Fitting a helical minibinder to a phosphatase-like protein

A surface that mixes aromatic rings with charged groups poses two chemical problems at once: a binder must cover the rings closely while leaving each charge a partner or access to water. The target here, a dual specificity protein phosphatase-like protein from the Terrabacteria group, presented such a surface, with tryptophans and phenylalanines lying near arginine-bearing loops.

The target sequence was: MDSLRQWYHRHSTRFYRPSRRNTWLSWIGAERLAVGSLPTGVTLPLLRDEGITDVVNCRSTAQTWLSQDLAAERAVFGRAHVVHAPMWDFGQPQHPRLWSAAARYVADLLNENPDAGVLIHCHQGRRRSILLTYAVLRLRGQDPDEAAALIADHRAEAQLVRAYAQSVERWLANGAVPVGRLR

The starting minibinder, 65 residues long, was: MKDYSELIAKMDPAERFVFFEFKFEVEGLLKFADEDDDDDDIEEKLRAYESLFEAFLEYIRETYQ

Predicted starting complex, target first:
């Protein structure tokens, strides 16, 4: 077990693309929602100082198991404050069972706790975490154009993949109940 | 195409989980490459995951030699 994870730790850093811009933390307007790349040993402890109280990790089950990032986040924030929404990232339709519970949790948390600050992240903070951020904004009452524009205005590297947005819209059309900021 | 049956048989459950995740990642990238309009080089992403998958298979071969 430890040897497989040690193997992964040694090899996985070669697949990080350091020349690509990956802003470690971007606050999305005044929503108390942040999007970022995978927290590192340097950035993970800084998240509390930035006002983060809760983390949603969108990396696949294999990624989180191998790198132990989910476990590290739980050690810093406590298990009740870290949510896993595991997704692959091929541009495919994303089934709501993977992300919808996390989206509802975040929307409810932001509505009920004015001190909450939520980081939603995947590996680069560009695609999977953007699906979830979009879902939260939609649940909180923004229309599709407002949500997309807010994300784009605050995180230049964000990509709202068409199939991911459509997965959220299909879920909302099938009876998901938006929580809305004003209800 | 490639038959991994003998190698899979040697793996423990955690290694099998990782094997299928890496294989699925590569297959997913191959399937969806033409539908991705991201300005990233999808071919480079595929090459990175293929490289990681091959390195994993070599790790298994060496572990159970």
């Amino acid at each position: 077990m430890d040897s497989l994870r040690q193997w992964y730790h040694r090899h996985s850093t070669r697949f990080y693309r350091p020349s690509r811009r990956n802003t470690w933390l971007s606050w999305i307007g005044a929503e108390r929602l942040a999007v970022g790349s995978l927290p590192t040993g340097v950035t993970l402890p800084l998240l509390r100082d930035e006002g983060i109280t809760d983390v949603v990790n969108c990396r696949s089950t294999a990624q989180t198991w191998l790198s132990q990032d989910l476990a590290a986040e739980r050690a810093v924030f406590g298990r009740a404050h870290v949510v896993h929404a595991p997704m692959w990232d091929f541009g495919q339709p994303q089934h709501p069972r993977l992300w919808s519970a996390a989206a509802r949790y975040v929307a409810d948390l932001l509505n009920e706790n004015p001190d909450a600050g939520v980081l939603i992240h995947c590996h680069q903070g560009r695609r999977r975490s953007i699906l979830l951020t979009y879902a939260v904004l939609r649940l909180r009452g923004q229309d599709p154009d407002e949500a997309a524009a807010l994300i784009a205005d605050h995180r230049a590297e964000a990509q709202l993949v068409r199939a991911y947005a459509q997965s959220v819209e299909r879920w909302l059309a099938n009876g998901a109940v938006p929580v809305g900021r004003l209800r | 195409m490639k038959d991994y049956s003998e190698l899979i048989a040697k793996m423990d459950p955690a290694e099998r989980f990782v094997f299928f995740e890496f294989k699925f990642e590569v297959e997913g990238l191959l399937k969806f490459a033409d539908e991705d309009d991201d300005d990233d080089d999808i071919e480079e992403k595929l090459r990175a995951y293929e490289s990681l998958f091959e390195a994993f298979l070599e790790y298994i071969r060496e572990t159970y030699q």

All structures and outcomes described here were computed, so calling a variant stronger or weaker reflects a predicted interface and not a measured affinity.

The binder met the target through its second and third helices. Helix 2 lay across target A62, W65, L66, W88 and F90, while helix 3 ran past target L4, W7, F15 and R17. A script chose the edits, and each variant was compared with the parent sequence, meaning the best design up to that point.

The first variant carried E25->Y, replacing a helix 2 glutamate that rested against target W88 and F90. Relative to the parent sequence, the edit made the predicted interaction weaker, and it was dropped. The variant could not be placed reliably on the target. Although a ring might seem a natural partner for aromatic neighbours, there may have been too little room for one.

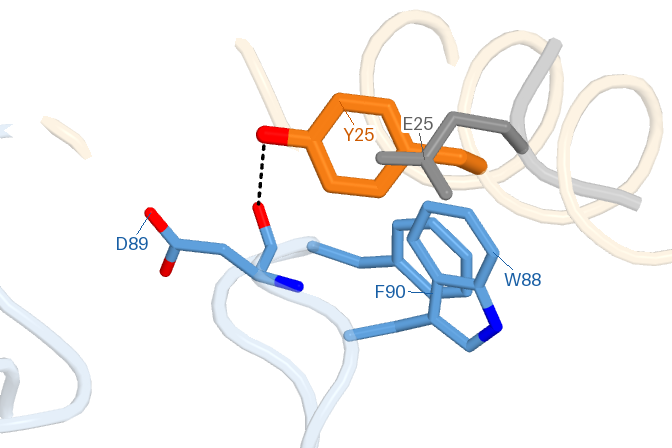
Binder edit E25->Y is shown near target W88, D89 and F90, with the old side chain gray, the new one orange and target residues blue. These views use one predicted model apiece and draw its polar contacts as dashes; some don't hold up in repeat predictions, and the text doesn't count them.

In F17->M/F24->I/I42->F, binder F17 had touched target T61 and A62, F24 had touched target W88 and F90, and I42 had no steady partner. The predicted consequence was a large improvement in binding, and this variant became the parent sequence. M17 lay against target A62 and W65, I24 kept both aromatic partners, and F42 made no steady contact. Binder E21 gained a hydrogen bond to target S60 and binder D36 one to the backbone of target G91, while helix 3 lost polar links to target R14 and R17. Slimmer side chains may have let helix 2 settle better, but no edit was tested alone.

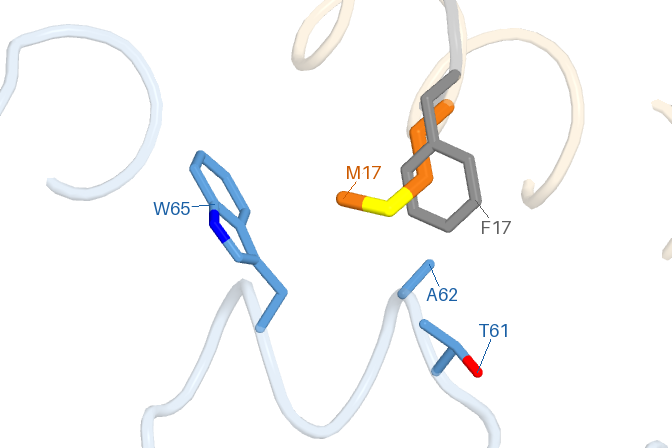
Binder edit F17->M is shown with target T61, A62 and W65.

F22->D/E25->Y/L29->V altered helix 2, where F22 met target W7 and both E25 and L29 met target F90. The modelled interaction lost much of its strength, and the parent sequence stood. No dependable arrangement emerged. Besides repeating the unfavorable tyrosine, the variant put a charge in a hydrophobic contact and shortened a leucine, either of which could have added to the cost.

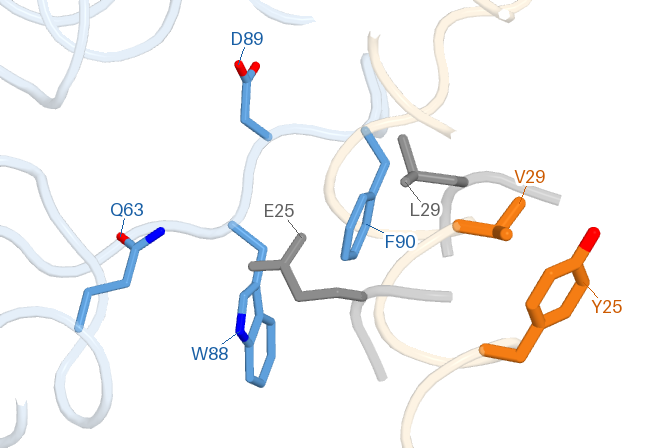
Binder edits E25->Y/L29->V are overlaid on the parent's pose beside target Q63, W88, D89 and F90.

F32->V removed a helix 2 ring that lay against target F90 and Q92. According to the model, the edit likely diminished binding, and it was not kept. Valine only grazed F90. Binder I24 and D36 also lost contact with that ring, and D36 lost its hydrogen bond to target G91. Despite gains elsewhere, valine seemed too short to support this target loop.

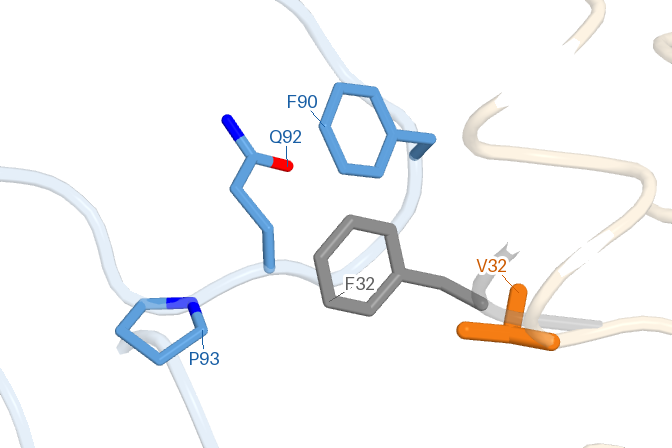
Binder edit F32->V is shown with target F90, Q92 and P93.

D36->N neutralized a binder loop residue that touched target F90, hydrogen-bonded to the backbone of target G91 and formed a salt bridge with target R127. The edit made the predicted interaction stronger than that of the parent sequence and was carried forward. N36 hydrogen-bonded to R127 and the F90 backbone, while binder D39 gained a salt bridge to target R126. An amide can donate as well as accept hydrogen bonds, and it may also have eased repulsion within this very acidic binder loop.

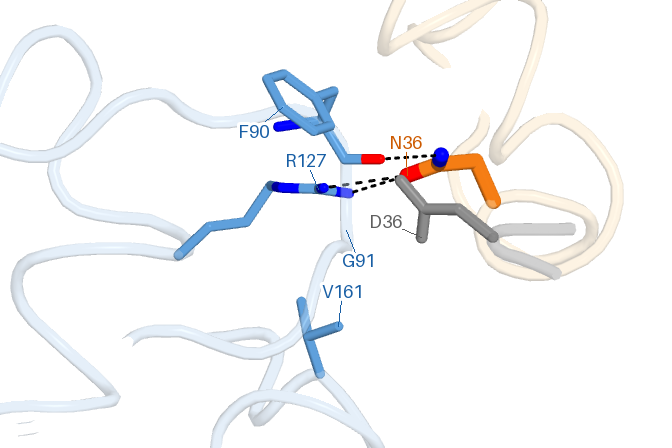
Binder edit D36->N is shown with target F90, G91, R127 and V161.

Before E21->Q/D39->Q/F56->L, binder E21 hydrogen-bonded to target S60 and W88, D39 paired with target R126 and R127, and F56 covered target L4 and W7. With these edits, predicted binding worsened greatly, and they were discarded. The binder's placement became uncertain. Losing the salt bridges, changing a hydrogen-bond acceptor and shrinking a hydrophobic contact were all plausible causes.

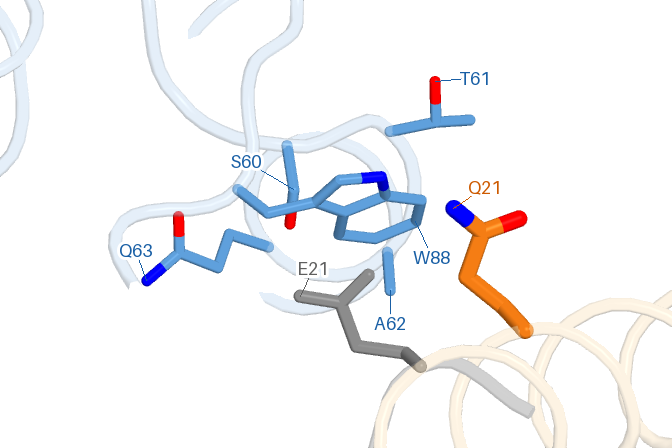
Binder edit E21->Q is shown with target S60, A62, Q63 and W88.

V18->F/I24->F/E35->T changed helix 2 residues that respectively touched target L66, lay against target W88 and F90, and brushed target G91. The computed interaction lost considerable strength against the parent sequence, which was retained. The model found no convincing fit. Since the starting design had accommodated F24, crowding at position 18 was a reasonable suspect, though an unproven one.

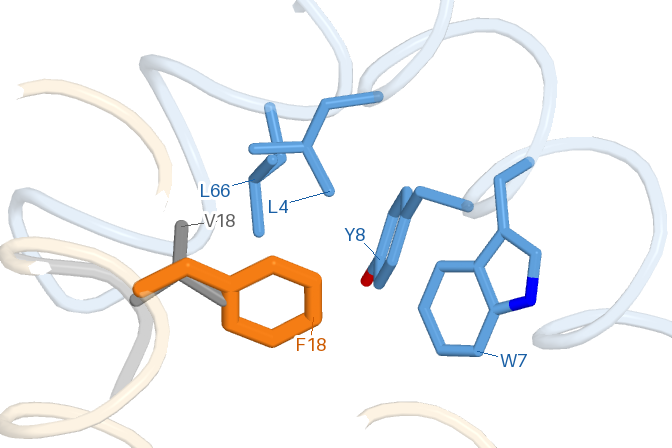
Binder edit V18->F is shown with target L4, W7, Y8 and L66.

In N36->E/Y49->I/S51->W/F56->L, binder N36 had hydrogen-bonded to target F90 and R127, and Y49 to target Q63. Binder S51 had touched target F15, and F56 target L4 and W7. By the model's account, the edits likely diminished binding severely, and none was kept. Without a trustworthy structure, the removal of hydrogen-bond donors could not be separated from the reshaping of helix 3.

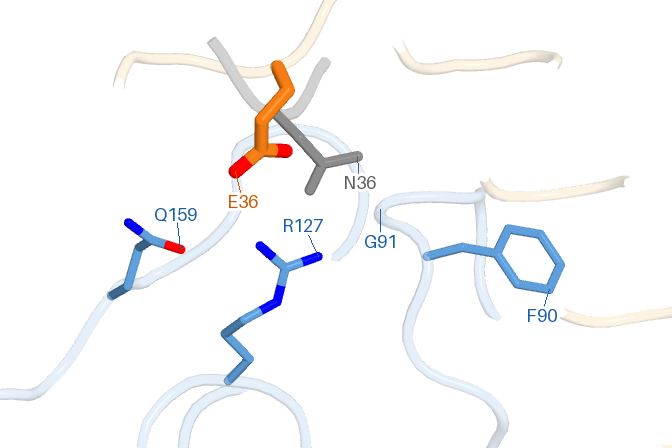
Binder edit N36->E is overlaid on the parent's pose beside target F90, G91, R127 and Q159.

E15->D/M17->R/L52->A involved a glancing contact from binder E15 to target L4, along with the packing of M17 against target A62 and W65 and of L52 against target H11 and F15. Relative to the parent sequence, the edits made the predicted interaction far weaker and were dropped. The bound position was unresolved. Alanine probably left a gap, and arginine brought charge to a largely nonpolar patch.

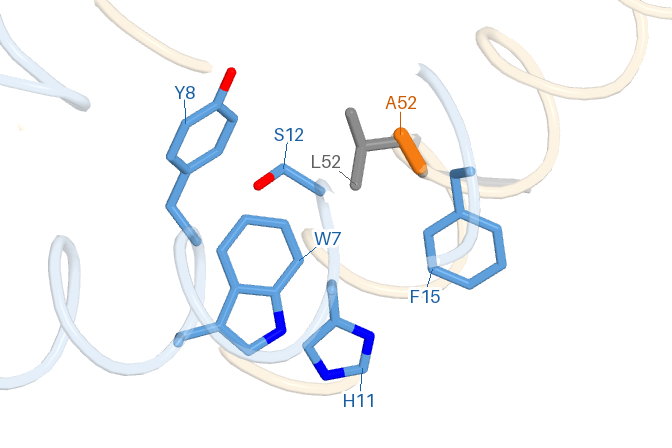
Binder edit L52->A is overlaid on the parent's pose near target W7, H11 and F15.

E15->S/D41->P/L52->A again changed the binder residues beside target L4, H11 and F15, together with D41, which formed a salt bridge to target R126. Binding was predicted to worsen sharply, so the parent sequence remained. No reliable complex was obtained. The recurrence of L52->A pointed toward a need for leucine's bulk, although proline also removed a charge and may have distorted the start of helix 3.

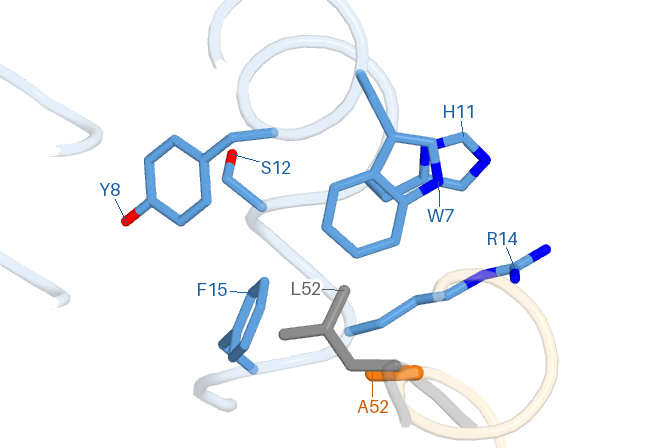
Binder edit L52->A is shown with target W7, H11, R14 and F15.

In E25->N/K45->D/A48->Y, binder E25 had touched target F90, K45 had touched target Y16 and formed a salt bridge and hydrogen bond with target D89, and A48 had met target F15 and Y16. The modelled interaction gained strength, and this variant became the parent sequence. Y48 lay against target S12, F15 and Y16 and hydrogen-bonded to S12. N25 kept the F90 contact, D45 only brushed target R126, and binder E44 gained a hydrogen bond to the backbone of target R17. Fuller coverage by tyrosine may have outweighed the lost lysine contacts, but the gain belonged to the set.

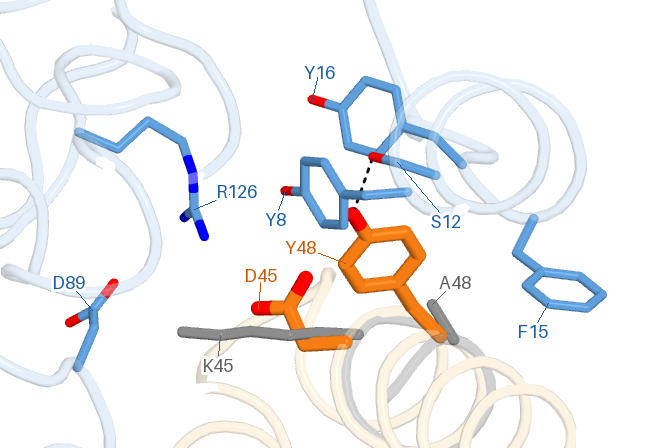
Binder edits A48->Y/K45->D are shown with target S12, F15, Y16, D89 and R126.

E21->S/F56->V/Y59->V shortened the binder's partner for target S60 and W88, as well as both rings covering target L4 and W7. Binder Y59 had also hydrogen-bonded to target S3. The model indicated that binding likely fell steeply, and the edits were set aside. It offered no firm placement, perhaps because both helices had lost reach at once.

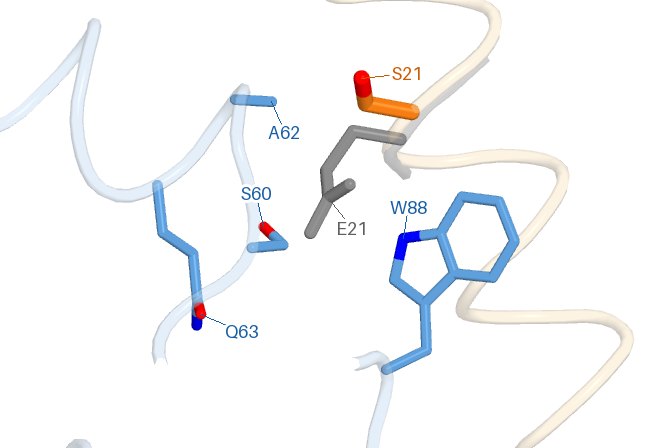
Binder edit E21->S is overlaid on the parent's pose beside target S60, A62, Q63 and W88.

Before I24->G/F32->Y/Y48->K, binder I24 met target W88 and F90, F32 met target F90, Q92 and P93, and Y48 met target S12, F15 and Y16. The edits made the predicted interaction much weaker than that of the parent sequence and were rejected. The binder shifted, leaving G24 and K48 with only faint contacts and Y32 against target G91. Its loop also lost polar links to target F90, R126 and R127. Stripping nonpolar surface from both aromatic patches was a likely explanation.

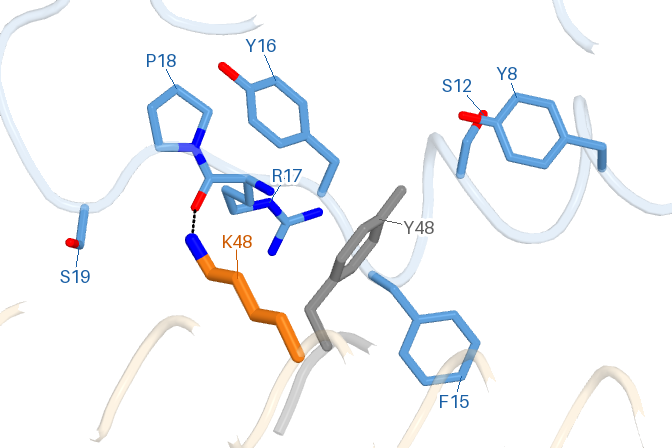
Binder edit Y48->K is shown with target S12, F15, Y16 and S19.

L52->F enlarged the helix 3 residue lying against target H11 and F15. Predicted binding worsened greatly, and leucine stayed. The ring kept those partners and also reached target W7 and S12, but binder F22 lost target W7 and Y8, and binder N25 lost target F90. The larger side chain apparently won its own contacts by disturbing the fit of the neighbouring helix.

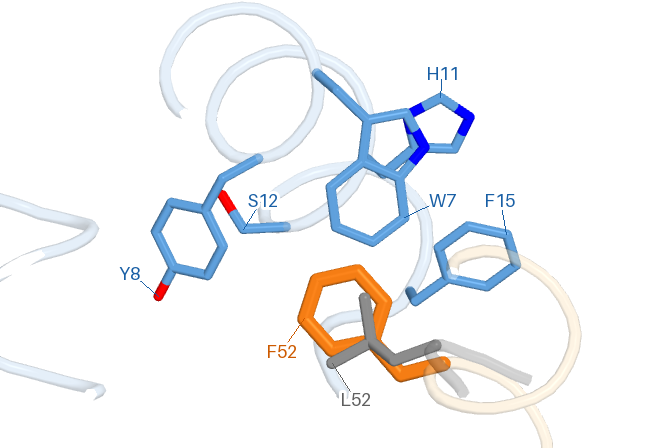
Binder edit L52->F is shown with target W7, Y8, H11, S12 and F15.

In E21->N/N25->F/D38->S/A55->M, binder E21 had hydrogen-bonded to target S60 and W88, N25 had touched target F90, D38 had grazed target Q159, and A55 had faced target F15. The computed interaction lost a great deal of strength, leaving the parent sequence in place. New contacts could not be assigned with confidence. The ring at position 25 recalled E25->Y, although the other edits could also have contributed.

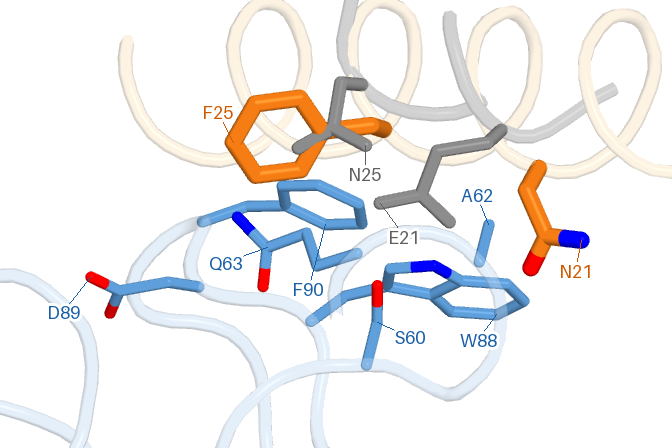
Binder edits E21->N/N25->F are overlaid on the parent's pose near target S60, A62, W88 and F90.

E21->V/N25->F/E35->Q changed the same partners of target S60, W88 and F90, plus binder E35 at the edge of target G91. From what the model showed, the edits likely diminished binding greatly, and they were not kept. No settled binding mode appeared. Valine could not supply glutamate's hydrogen bonds, and an aromatic residue at position 25 again seemed a poor fit.

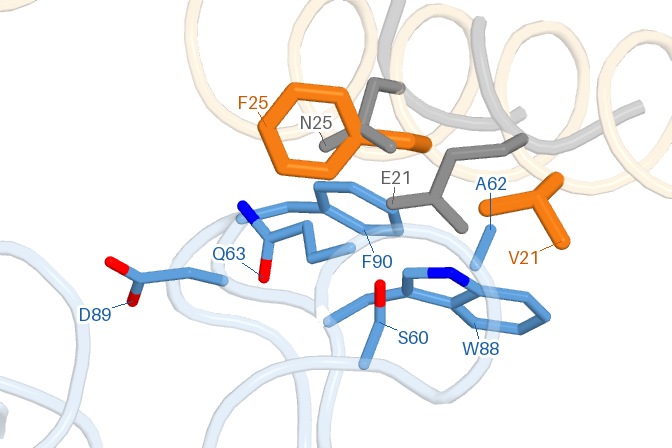
Binder edits E21->V/N25->F are overlaid on the parent's pose near target S60, A62, W88 and F90.

E21->D/F22->L/F32->Y/A55->S altered the acid bonded to target S60 and W88, the ring against target W7 and Y8, the ring against target F90, Q92 and P93, and the alanine beside target F15. Relative to the parent sequence, the edits made the predicted interaction stronger and were adopted. D21 preserved the hydrogen bonds, S55 added one to target W7, L22 only skimmed W7, and Y32 rested on target G91. Binder F42 now reached target F90, D39 hydrogen-bonded to target Q159, and D41 paired with target R20, while binder N25 lost its F90 contact and N36 its hydrogen bonds. The interface seemed to have resettled, so no single edit could take the credit.

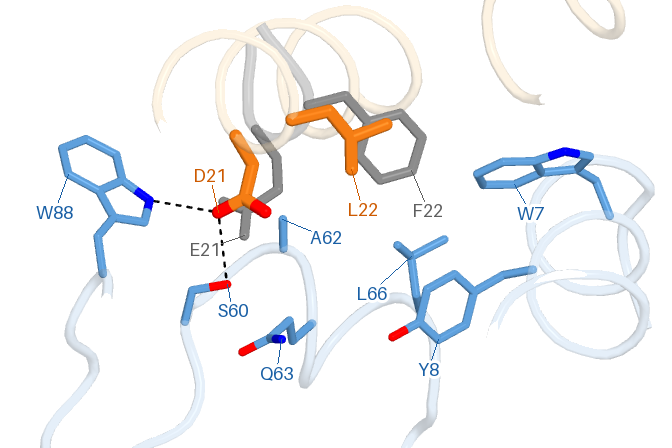
Binder edits E21->D/F22->L are shown with target W7, Y8, S60, A62 and W88.

This variant was the best overall, with a confidently modelled interface and predicted binding far stronger than at the start. Its sequence was: MKDYSELIAKMDPAERMVFFDLKINVEGLLKYADENDDDDDFEEDLRYYESLFESFLEYIRETYQ

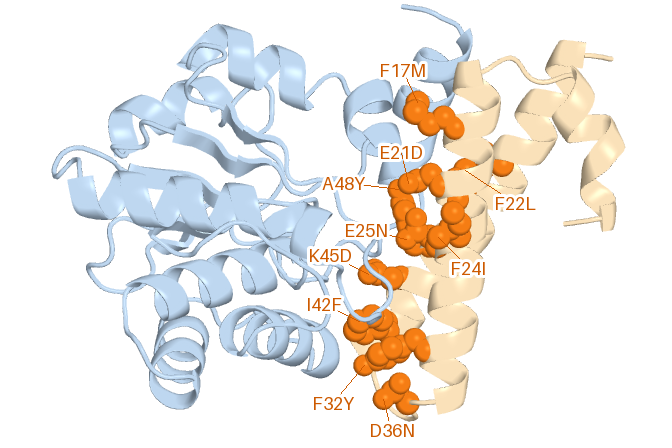
The final complex is shown with the target pale blue, the binder pale orange and side chains that differ from the start as orange spheres.

The predictions favored hydrophobic side chains sized to the target's aromatic patches. On binder helix 2, M17 and V18 covered target A62, W65 and L66, while I24 and L29, joined by F42 from helix 3, covered the patch at target W88 and F90. Binder Y48, L52, F56 and Y59 lined the target stretch from L4 to Y16. Position 32 did better with a ring than with valine, position 52 did best with leucine, and position 55 accommodated small alanine or serine.

Among polar groups, the predictions favored a carboxylate at binder position 21 for target S60 and W88, an amide at position 36, and acids at positions 41 and 45 facing target R20, R126 and R127. They disfavored rings at binder positions 25 and 52. Less certainly, because those edits came in groups, they also disfavored removing the acid at 21, placing charge at 17, 22 or 48, and trimming the hydrophobic residues retained at 24, 52, 56 or 59.